A binder for this site must cover exposed hydrophobic side chains while accommodating the many charged groups around them. The target, a sensor of an ECF-type sigma factor, presents helices on which leucine and tyrosine lie among lysine and arginine.

Target sequence: MKISKILPLLIAFISLNAFAQDGSFVRKKKEQIKALKVAFITDELSLTPDEATKFWPLFNAFEDKQQEIKKQKLKGYLNRMDDDSFDNLSEKDATTMLAQMESTEDELYQLKKKFVSSLKGVISPVKILKLKKAEENFNRKLLQQYRNKKLGK

The binder is an 89-residue minibinder that meets this surface mainly through two helices.

Starting sequence: NLDEPPSDPRLWAREQIELFKINFALFAADVRPEVVRTLEERLRKAAEKNGGGTPEEILAEAEARADRILSDIFVIELAKFLAKIARAQ

Backbone model:
Amino acid sequence: MKISKILPLLIAFISLNAFAQDGSFVRKKKEQIKALKVAFITDELSLTPDEATKFWPLFNAFEDKQQEIKKQKLKGYLNRMDDDSFDNLSEKDATTMLAQMESTEDELYQLKKKFVSSLKGVISPVKILKLKKAEENFNRKLLQQYRNKKLGK
Amino acid sequence: NLDEPPSDPRLWAREQIELFKINFALFAADVRPEVVRTLEERLRKAAEKNGGGTPEEILAEAEARADRILSDIFVIELAKFLAKIARAQ
């Protein structure tokens, strides 16, 4: 994608002041999205009640750990930027931040591998492979609903 | 109907960026209270040492810094995401 097409998207994001919105409202939306995701993926993978009872605790734990890892990365940024912007960042601190970013990507990768492995014996290999497509399909459905609300539909 | 991803690379990339923005906004909203509390505590401790700032002024400064930090993180993560989807093309 060309930089000229990226810039309008960045401006739209910054001008929305999304970070100033009521945290309670956003958390309710997050819970609603999660419920839709549970229903959608359960149907998409044709999970039996027994499979769903075992699958969803594993999936939820995986997502919780993903969020924890992302929050730890944020804390690393916060420790480097809380008193100063990037303007005062030492070369040593920058080197440390880059190493932490790479370590975070590795940690997320290993978490995903462990999660996929934990699904063995819980759901069939065919359903494990379909999980990636099911998540992609859910994301497109979520985007469609977002676009419909923005267009007044 | 969204059963298949768009075949047009520009439309596909646009969808991926919109999804990234939605997901980042949800993440930022989820973590913003913790970022604000951390910055507020640090600013409060500094004010105790050096004098200054009402609690309201300290909170406003903490919120402004939190939003700048989250905006900086957005730019970094967006750049990484754009590189990733460029390889997928």

All structures and effects on binding described here are computed, so they are plausible estimates at best and not measurements. Each mutant is made from the best design so far and compared with it, and mutations always refer to the binder.

## Asn23Tyr

Asn23Tyr ranks better and is carried forward. The asparagine, in helix 1, has no stable contact with the target, whereas tyrosine hydrogen-bonds to target Asn139 and lies against both Asn139 and Leu142. Its reach probably explains the gain, with a ring and a hydroxyl suited to a patch that is part hydrophobic and part polar.

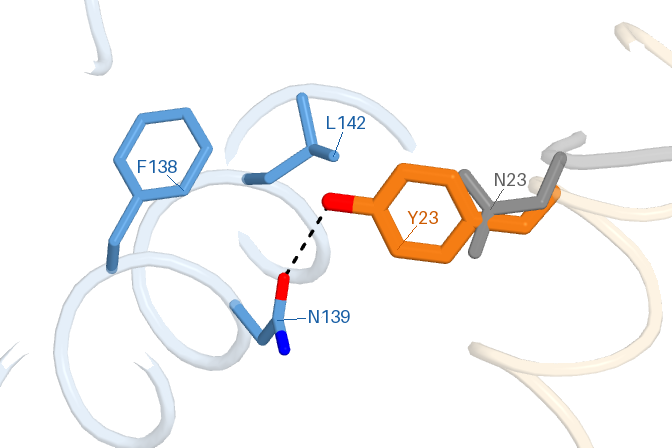
Asn23Tyr, with the old side chain in gray, the new one in orange, and target Phe138, Asn139 and Leu142 in blue. These views use one predicted model apiece and draw its polar contacts as dashes; the text goes by what most predictions agree on, which may be fewer bonds.

## Leu26Met

Predicted affinity is about the same with Leu26Met, so leucine stays. This helix 1 leucine only grazes target Val26, Lys29 and Ile33, while methionine settles against target Lys30 and Ile33. The cost of ordering a more flexible side chain may cancel the closer fit.

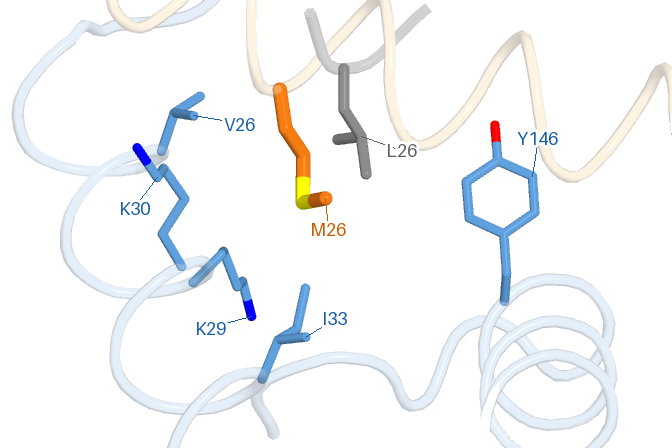
Leu26Met beside target Val26, Lys29, Lys30 and Ile33.

## Glu4Asp

Glu4Asp makes no appreciable difference to the ranking and is not kept. Either acid, in the binder's N-terminal loop, makes only glancing contact with target Arg140. Shortening a peripheral side chain while preserving its charge appears to matter little.

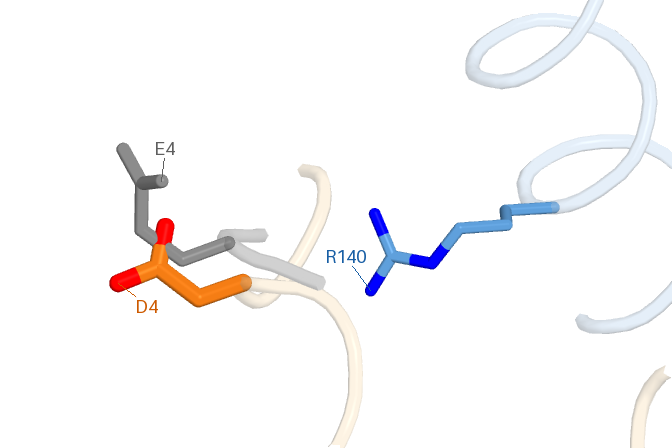
Glu4Asp near target Arg140.

## Glu15Trp

Glu15Trp is predicted to impair binding and is set aside. Glutamate in helix 1 rests on target Leu143, and tryptophan keeps that contact while adding target Arg140. However, the mutation removes a negative charge near target Arg147, a salt-bridge partner in the starting design. That charge may be worth more than the added packing.

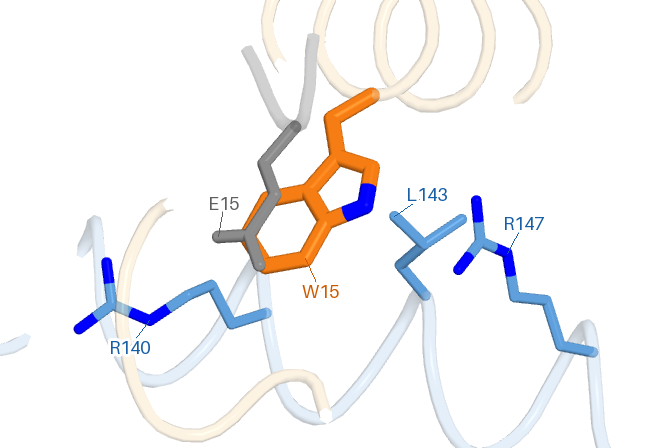
Glu15Trp with target Arg140, Leu143 and Arg147.

## Arg42Tyr + Ile69Trp

The double mutant Arg42Tyr + Ile69Trp ranks far worse, and neither mutation is kept. Beforehand, Arg42 in binder helix 1 hydrogen-bonds to target Asn79 and forms a salt bridge with target Asp82, while Ile69 in binder helix 2 touches target Met81. The mutant cannot be placed reliably on the target. Lost charge pairing, excess bulk or both could be responsible.

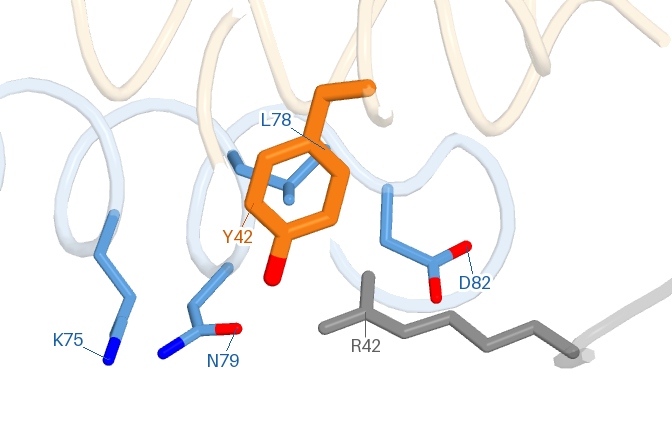
Arg42Tyr laid onto the earlier design's pose, with target Lys75, Leu78, Asn79 and Asp82.

## Pro6Asp + Ile73Gln

Together, Pro6Asp + Ile73Gln are expected to hurt, and both are dropped. Binder loop position 6 has no lasting target contact with either residue. In binder helix 2, Ile73 lies against target Leu74 and Tyr77, but glutamine retains only Leu74. A polar amide may suit this hydrophobic patch poorly, although losing the proline could also loosen the loop.

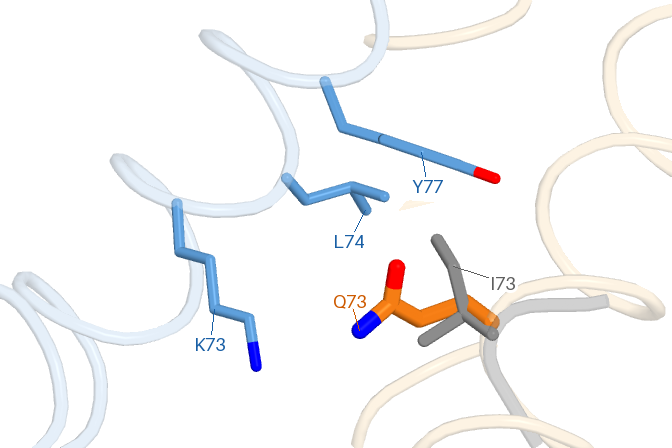
Ile73Gln facing target Lys73, Leu74 and Tyr77.

## Leu19Val

Leu19Val ranks level with the best design so far, which stays as it is. The binder shifts on the target, yet valine in helix 1 meets the same target residues as leucine, Asn139 and Leu143. A smaller aliphatic side chain seems sufficient here.

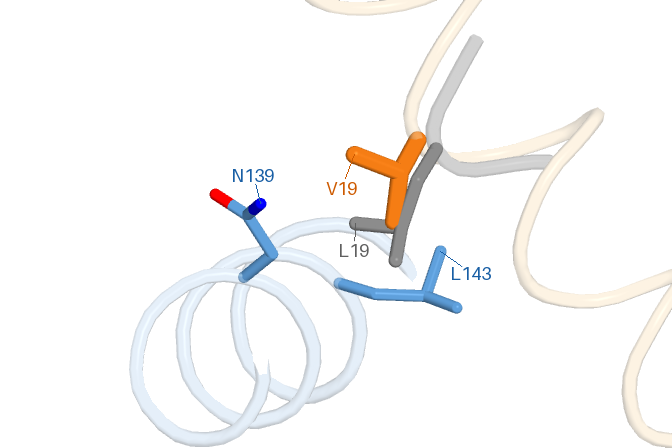
Leu19Val next to target Asn139 and Leu143.

## Asp72Thr + Ile73Val

Predicted affinity is higher for Asp72Thr + Ile73Val, and both helix 2 mutations join Asn23Tyr in the best design so far. Threonine rests against target Phe86, where the aspartate it replaces has no consistent contact. Valine keeps target Tyr77 but gives up target Leu74, which binder Leu70 now reaches. An uncharged side chain beside an aromatic ring is a plausible advantage, and valine keeps its own site hydrophobic, but neither mutation can be credited alone.

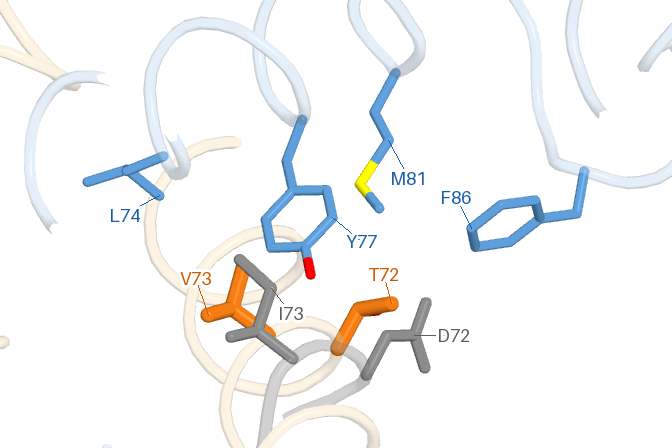
Asp72Thr + Ile73Val with target Leu74, Tyr77, Met81 and Phe86.

## Ala25Gly

Ala25Gly is expected to neither help nor hurt, and alanine is retained. Removing the methyl group from helix 1 eliminates a contact with target Ala18, and binder Leu70 also leaves target Phe19. These contacts near the target's N-terminus apparently contribute little.

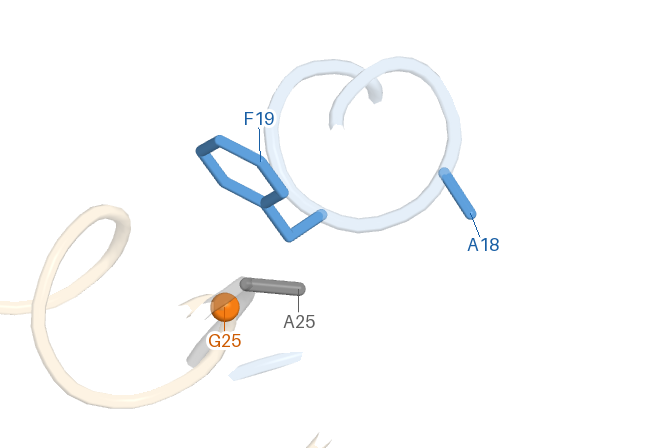
Ala25Gly beside target Ala18 and Phe19.

## Arg65Trp

Arg65Trp is far inferior by the score and is rejected. In the best design so far, this helix 2 arginine forms a salt bridge with Asp83 in a target loop. Tryptophan yields no dependable model of the complex, so its contacts are unknown. A bulky neutral ring is probably a poor substitute for a flexible cation beside this acidic loop.

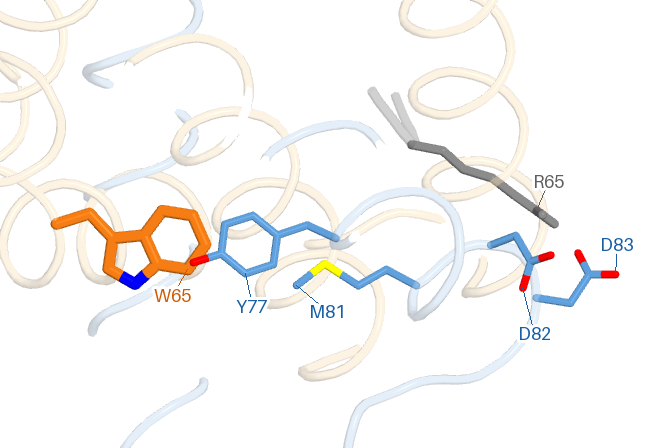
Arg65Trp laid onto the earlier design's pose, with target Tyr77, Met81, Asp82 and Asp83.

## Arg42Tyr

On its own, Arg42Tyr ranks worse, so arginine stays. Its hydrogen bond to target Asn79 and salt bridge with target Asp82 give way to a tyrosine hydrogen bond to target Asp83 and packing against Asp83 and Phe86. The binder also shifts, and its Phe27 loses contact with target Lys71. The new interactions seem not to replace the old, which suggests that this mutation accounts for some of the decline in Arg42Tyr + Ile69Trp.

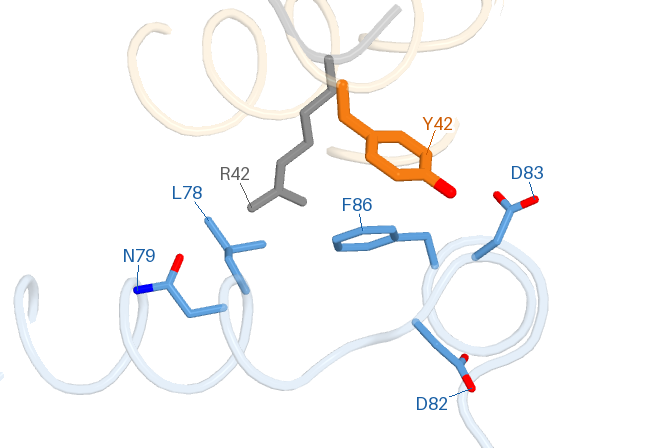
Arg42Tyr among target Leu78, Asn79, Asp82, Asp83 and Phe86.

## Glu15Tyr

With Glu15Tyr, predicted affinity is lower, and glutamate is retained. Tyrosine preserves the contact with target Leu143, lies along target Arg140 and hydrogen-bonds to its backbone, but the salt bridge with target Arg147 disappears. As with tryptophan, extra contact apparently fails to compensate for removing an acid from this basic patch.

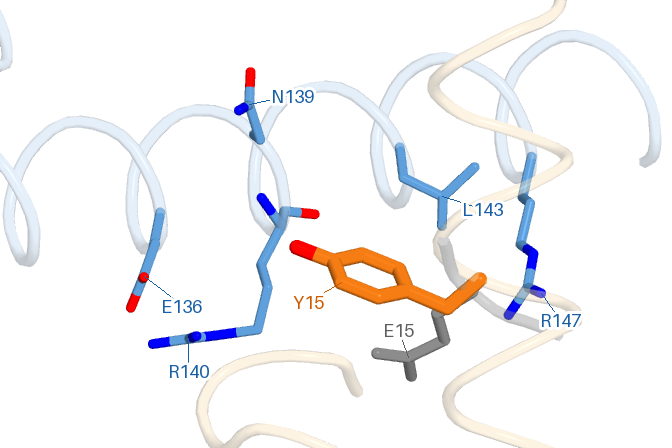
Glu15Tyr with target Arg140, Leu143 and Arg147.

## Tyr23Lys + Ser71Ala

Tyr23Lys + Ser71Ala is predicted to impair binding and is not adopted. Lysine still hydrogen-bonds to target Asn139 but lacks the ring's packing against Asn139 and Leu142. In binder helix 2, serine brushes target Ile14, whereas alanine contacts target Leu10. Losing the ring is the likelier cause, given the result for Asn23Tyr, though this pair does not separate the two effects.

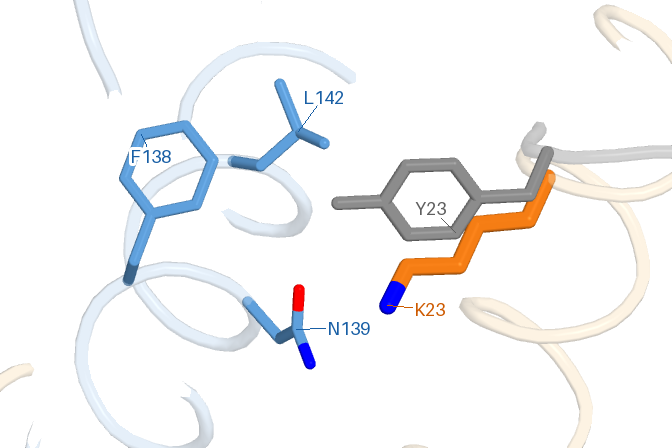
Tyr23Lys beside target Phe138, Asn139 and Leu142.

## Ile22Tyr

The ranking is essentially unchanged by Ile22Tyr, so isoleucine remains. From helix 1, isoleucine contacts target Tyr146, and tyrosine extends this to target Ile14, Ile33 and Leu142. Contacts with target Ala18 and Phe19 are lost elsewhere, but the contacts do not clearly explain why the wider reach brings no gain.

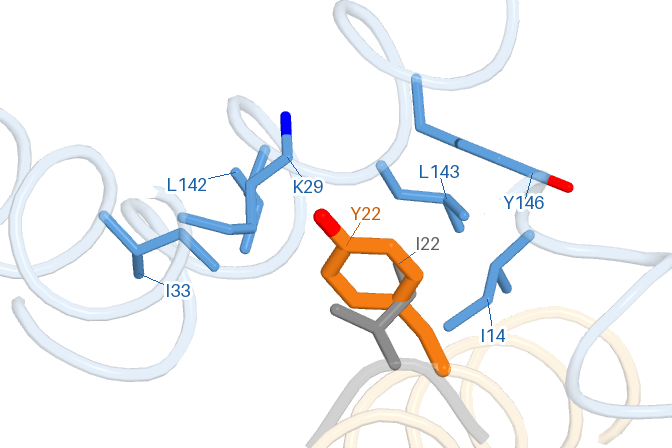
Ile22Tyr among target Ile14, Ile33, Leu142 and Tyr146.

## Leu19Tyr

Leu19Tyr is inferior by the score and is discarded. Tyrosine keeps leucine's contacts with target Asn139 and Leu143, and adds packing and a backbone hydrogen bond at target Arg140. Meanwhile, binder Glu18 loses its salt bridge with target Arg147. Since valine is tolerated here, the larger ring may be disturbing neighboring interactions.

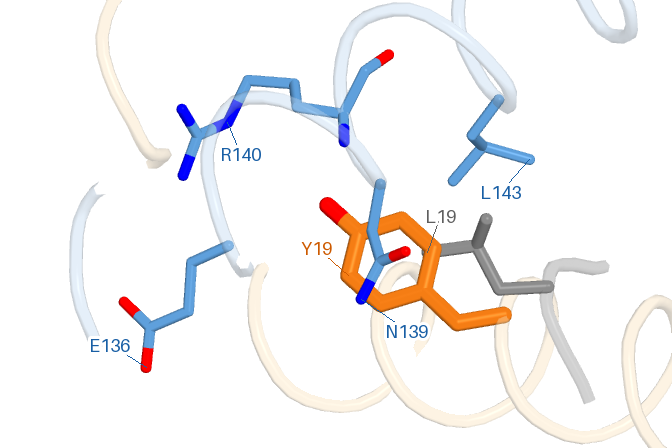
Leu19Tyr with target Glu136, Asn139, Arg140 and Leu143.

## Ile69Phe

Ile69Phe is predicted to improve binding and enters the best design so far. The isoleucine it replaces in helix 2 only skims target Leu74, Leu78 and Met81. Phenylalanine packs against all of them and against target Tyr77 as well. Its ring probably fills a hydrophobic space that the smaller side chain leaves partly empty.

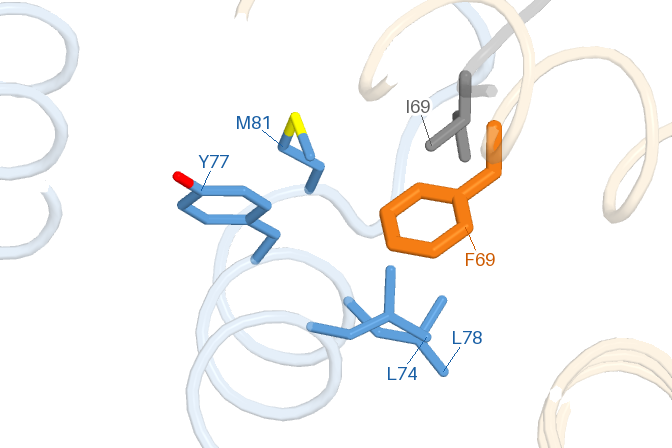
Ile69Phe facing target Leu74, Tyr77, Leu78 and Met81.

## Phe69Lys

Predicted affinity is far lower for Phe69Lys, and phenylalanine stays. The mutation removes the ring that contacts target Leu74, Tyr77, Leu78 and Met81, and no reliable arrangement of the complex emerges. Burying a charged amine among these side chains would be costly, which fits a need for hydrophobic character here.

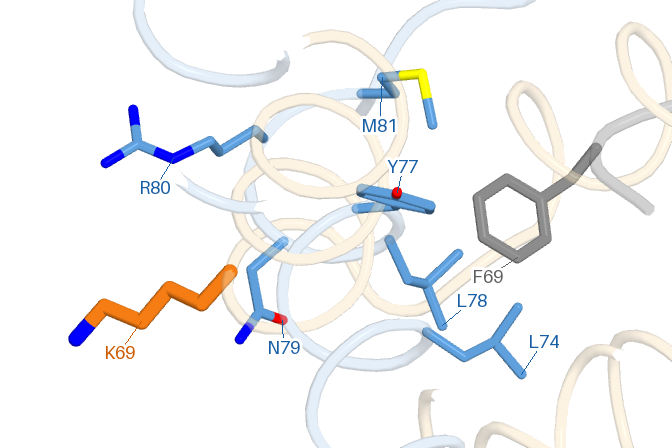
Phe69Lys laid onto the earlier design's pose, with target Leu74, Tyr77, Leu78 and Met81.

## Ile22Trp

Ile22Trp is expected to hurt greatly and is not kept. Isoleucine sits against target Tyr146, but the placement of the tryptophan mutant is too uncertain to assign contacts. Because tyrosine is tolerated at this position, the difficulty may be the size or shape of the fused rings.

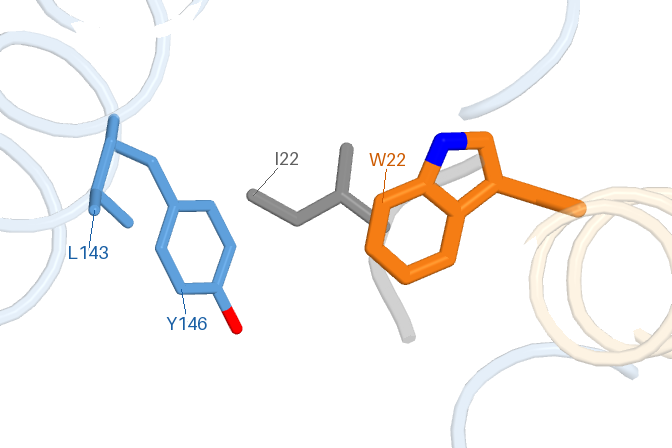
Ile22Trp laid onto the earlier design's pose, with target Leu143 and Tyr146.

## The best design and what the target favors

The best design overall carries Asn23Tyr + Ile69Phe + Asp72Thr + Ile73Val. It ranks far better than the starting design, and its interface is predicted with confidence.

Final sequence: NLDEPPSDPRLWAREQIELFKIYFALFAADVRPEVVRTLEERLRKAAEKNGGGTPEEILAEAEARADRFLSTVFVIELAKFLAKIARAQ

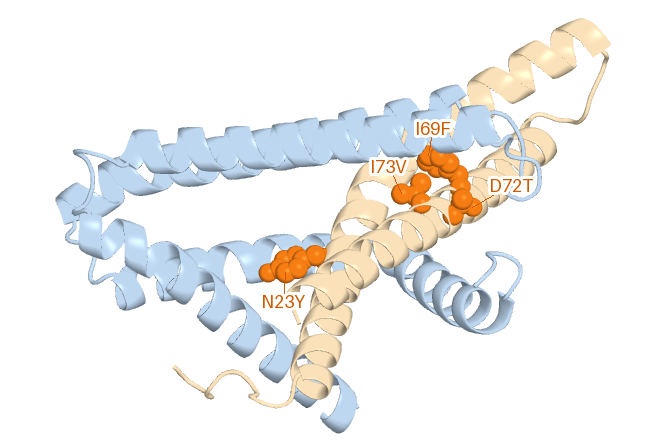
The final complex, with the target in pale blue, the binder in pale orange and the side chains that differ from the start as orange spheres.

The predictions favor a binder that covers two hydrophobic patches. At target Leu74, Tyr77, Leu78 and Met81, they prefer phenylalanine at binder position 69, supported by binder Phe27, Val31, Val35 and Leu39. Binder Thr72 and Val73, favored as a pair, extend this uncharged surface to target Phe86. At target Leu142, Leu143 and Tyr146, they favor tyrosine at binder position 23, which also hydrogen-bonds to target Asn139, along with leucine or valine at 19 and isoleucine or tyrosine at 22.

Around these patches, the predictions favor complementary charge. Binder Glu15 and Glu18 lie near target Arg147, and binder Asp30, Glu34 and Glu77 pair with target lysines, although Glu15 is the only one of these acids mutated. Arginine is preferred at binder positions 42 and 65, near the target's acidic loop, even though neither holds a salt bridge in the final model.

The changes predicted to be unfavorable are aromatic rings in place of the charges at binder positions 15, 42 and 65, lysine at 69, and rings as large as tyrosine at 19 or tryptophan at 22. Added bulk is expected to help where it fills an underused hydrophobic surface and leaves the surrounding charge complementarity intact.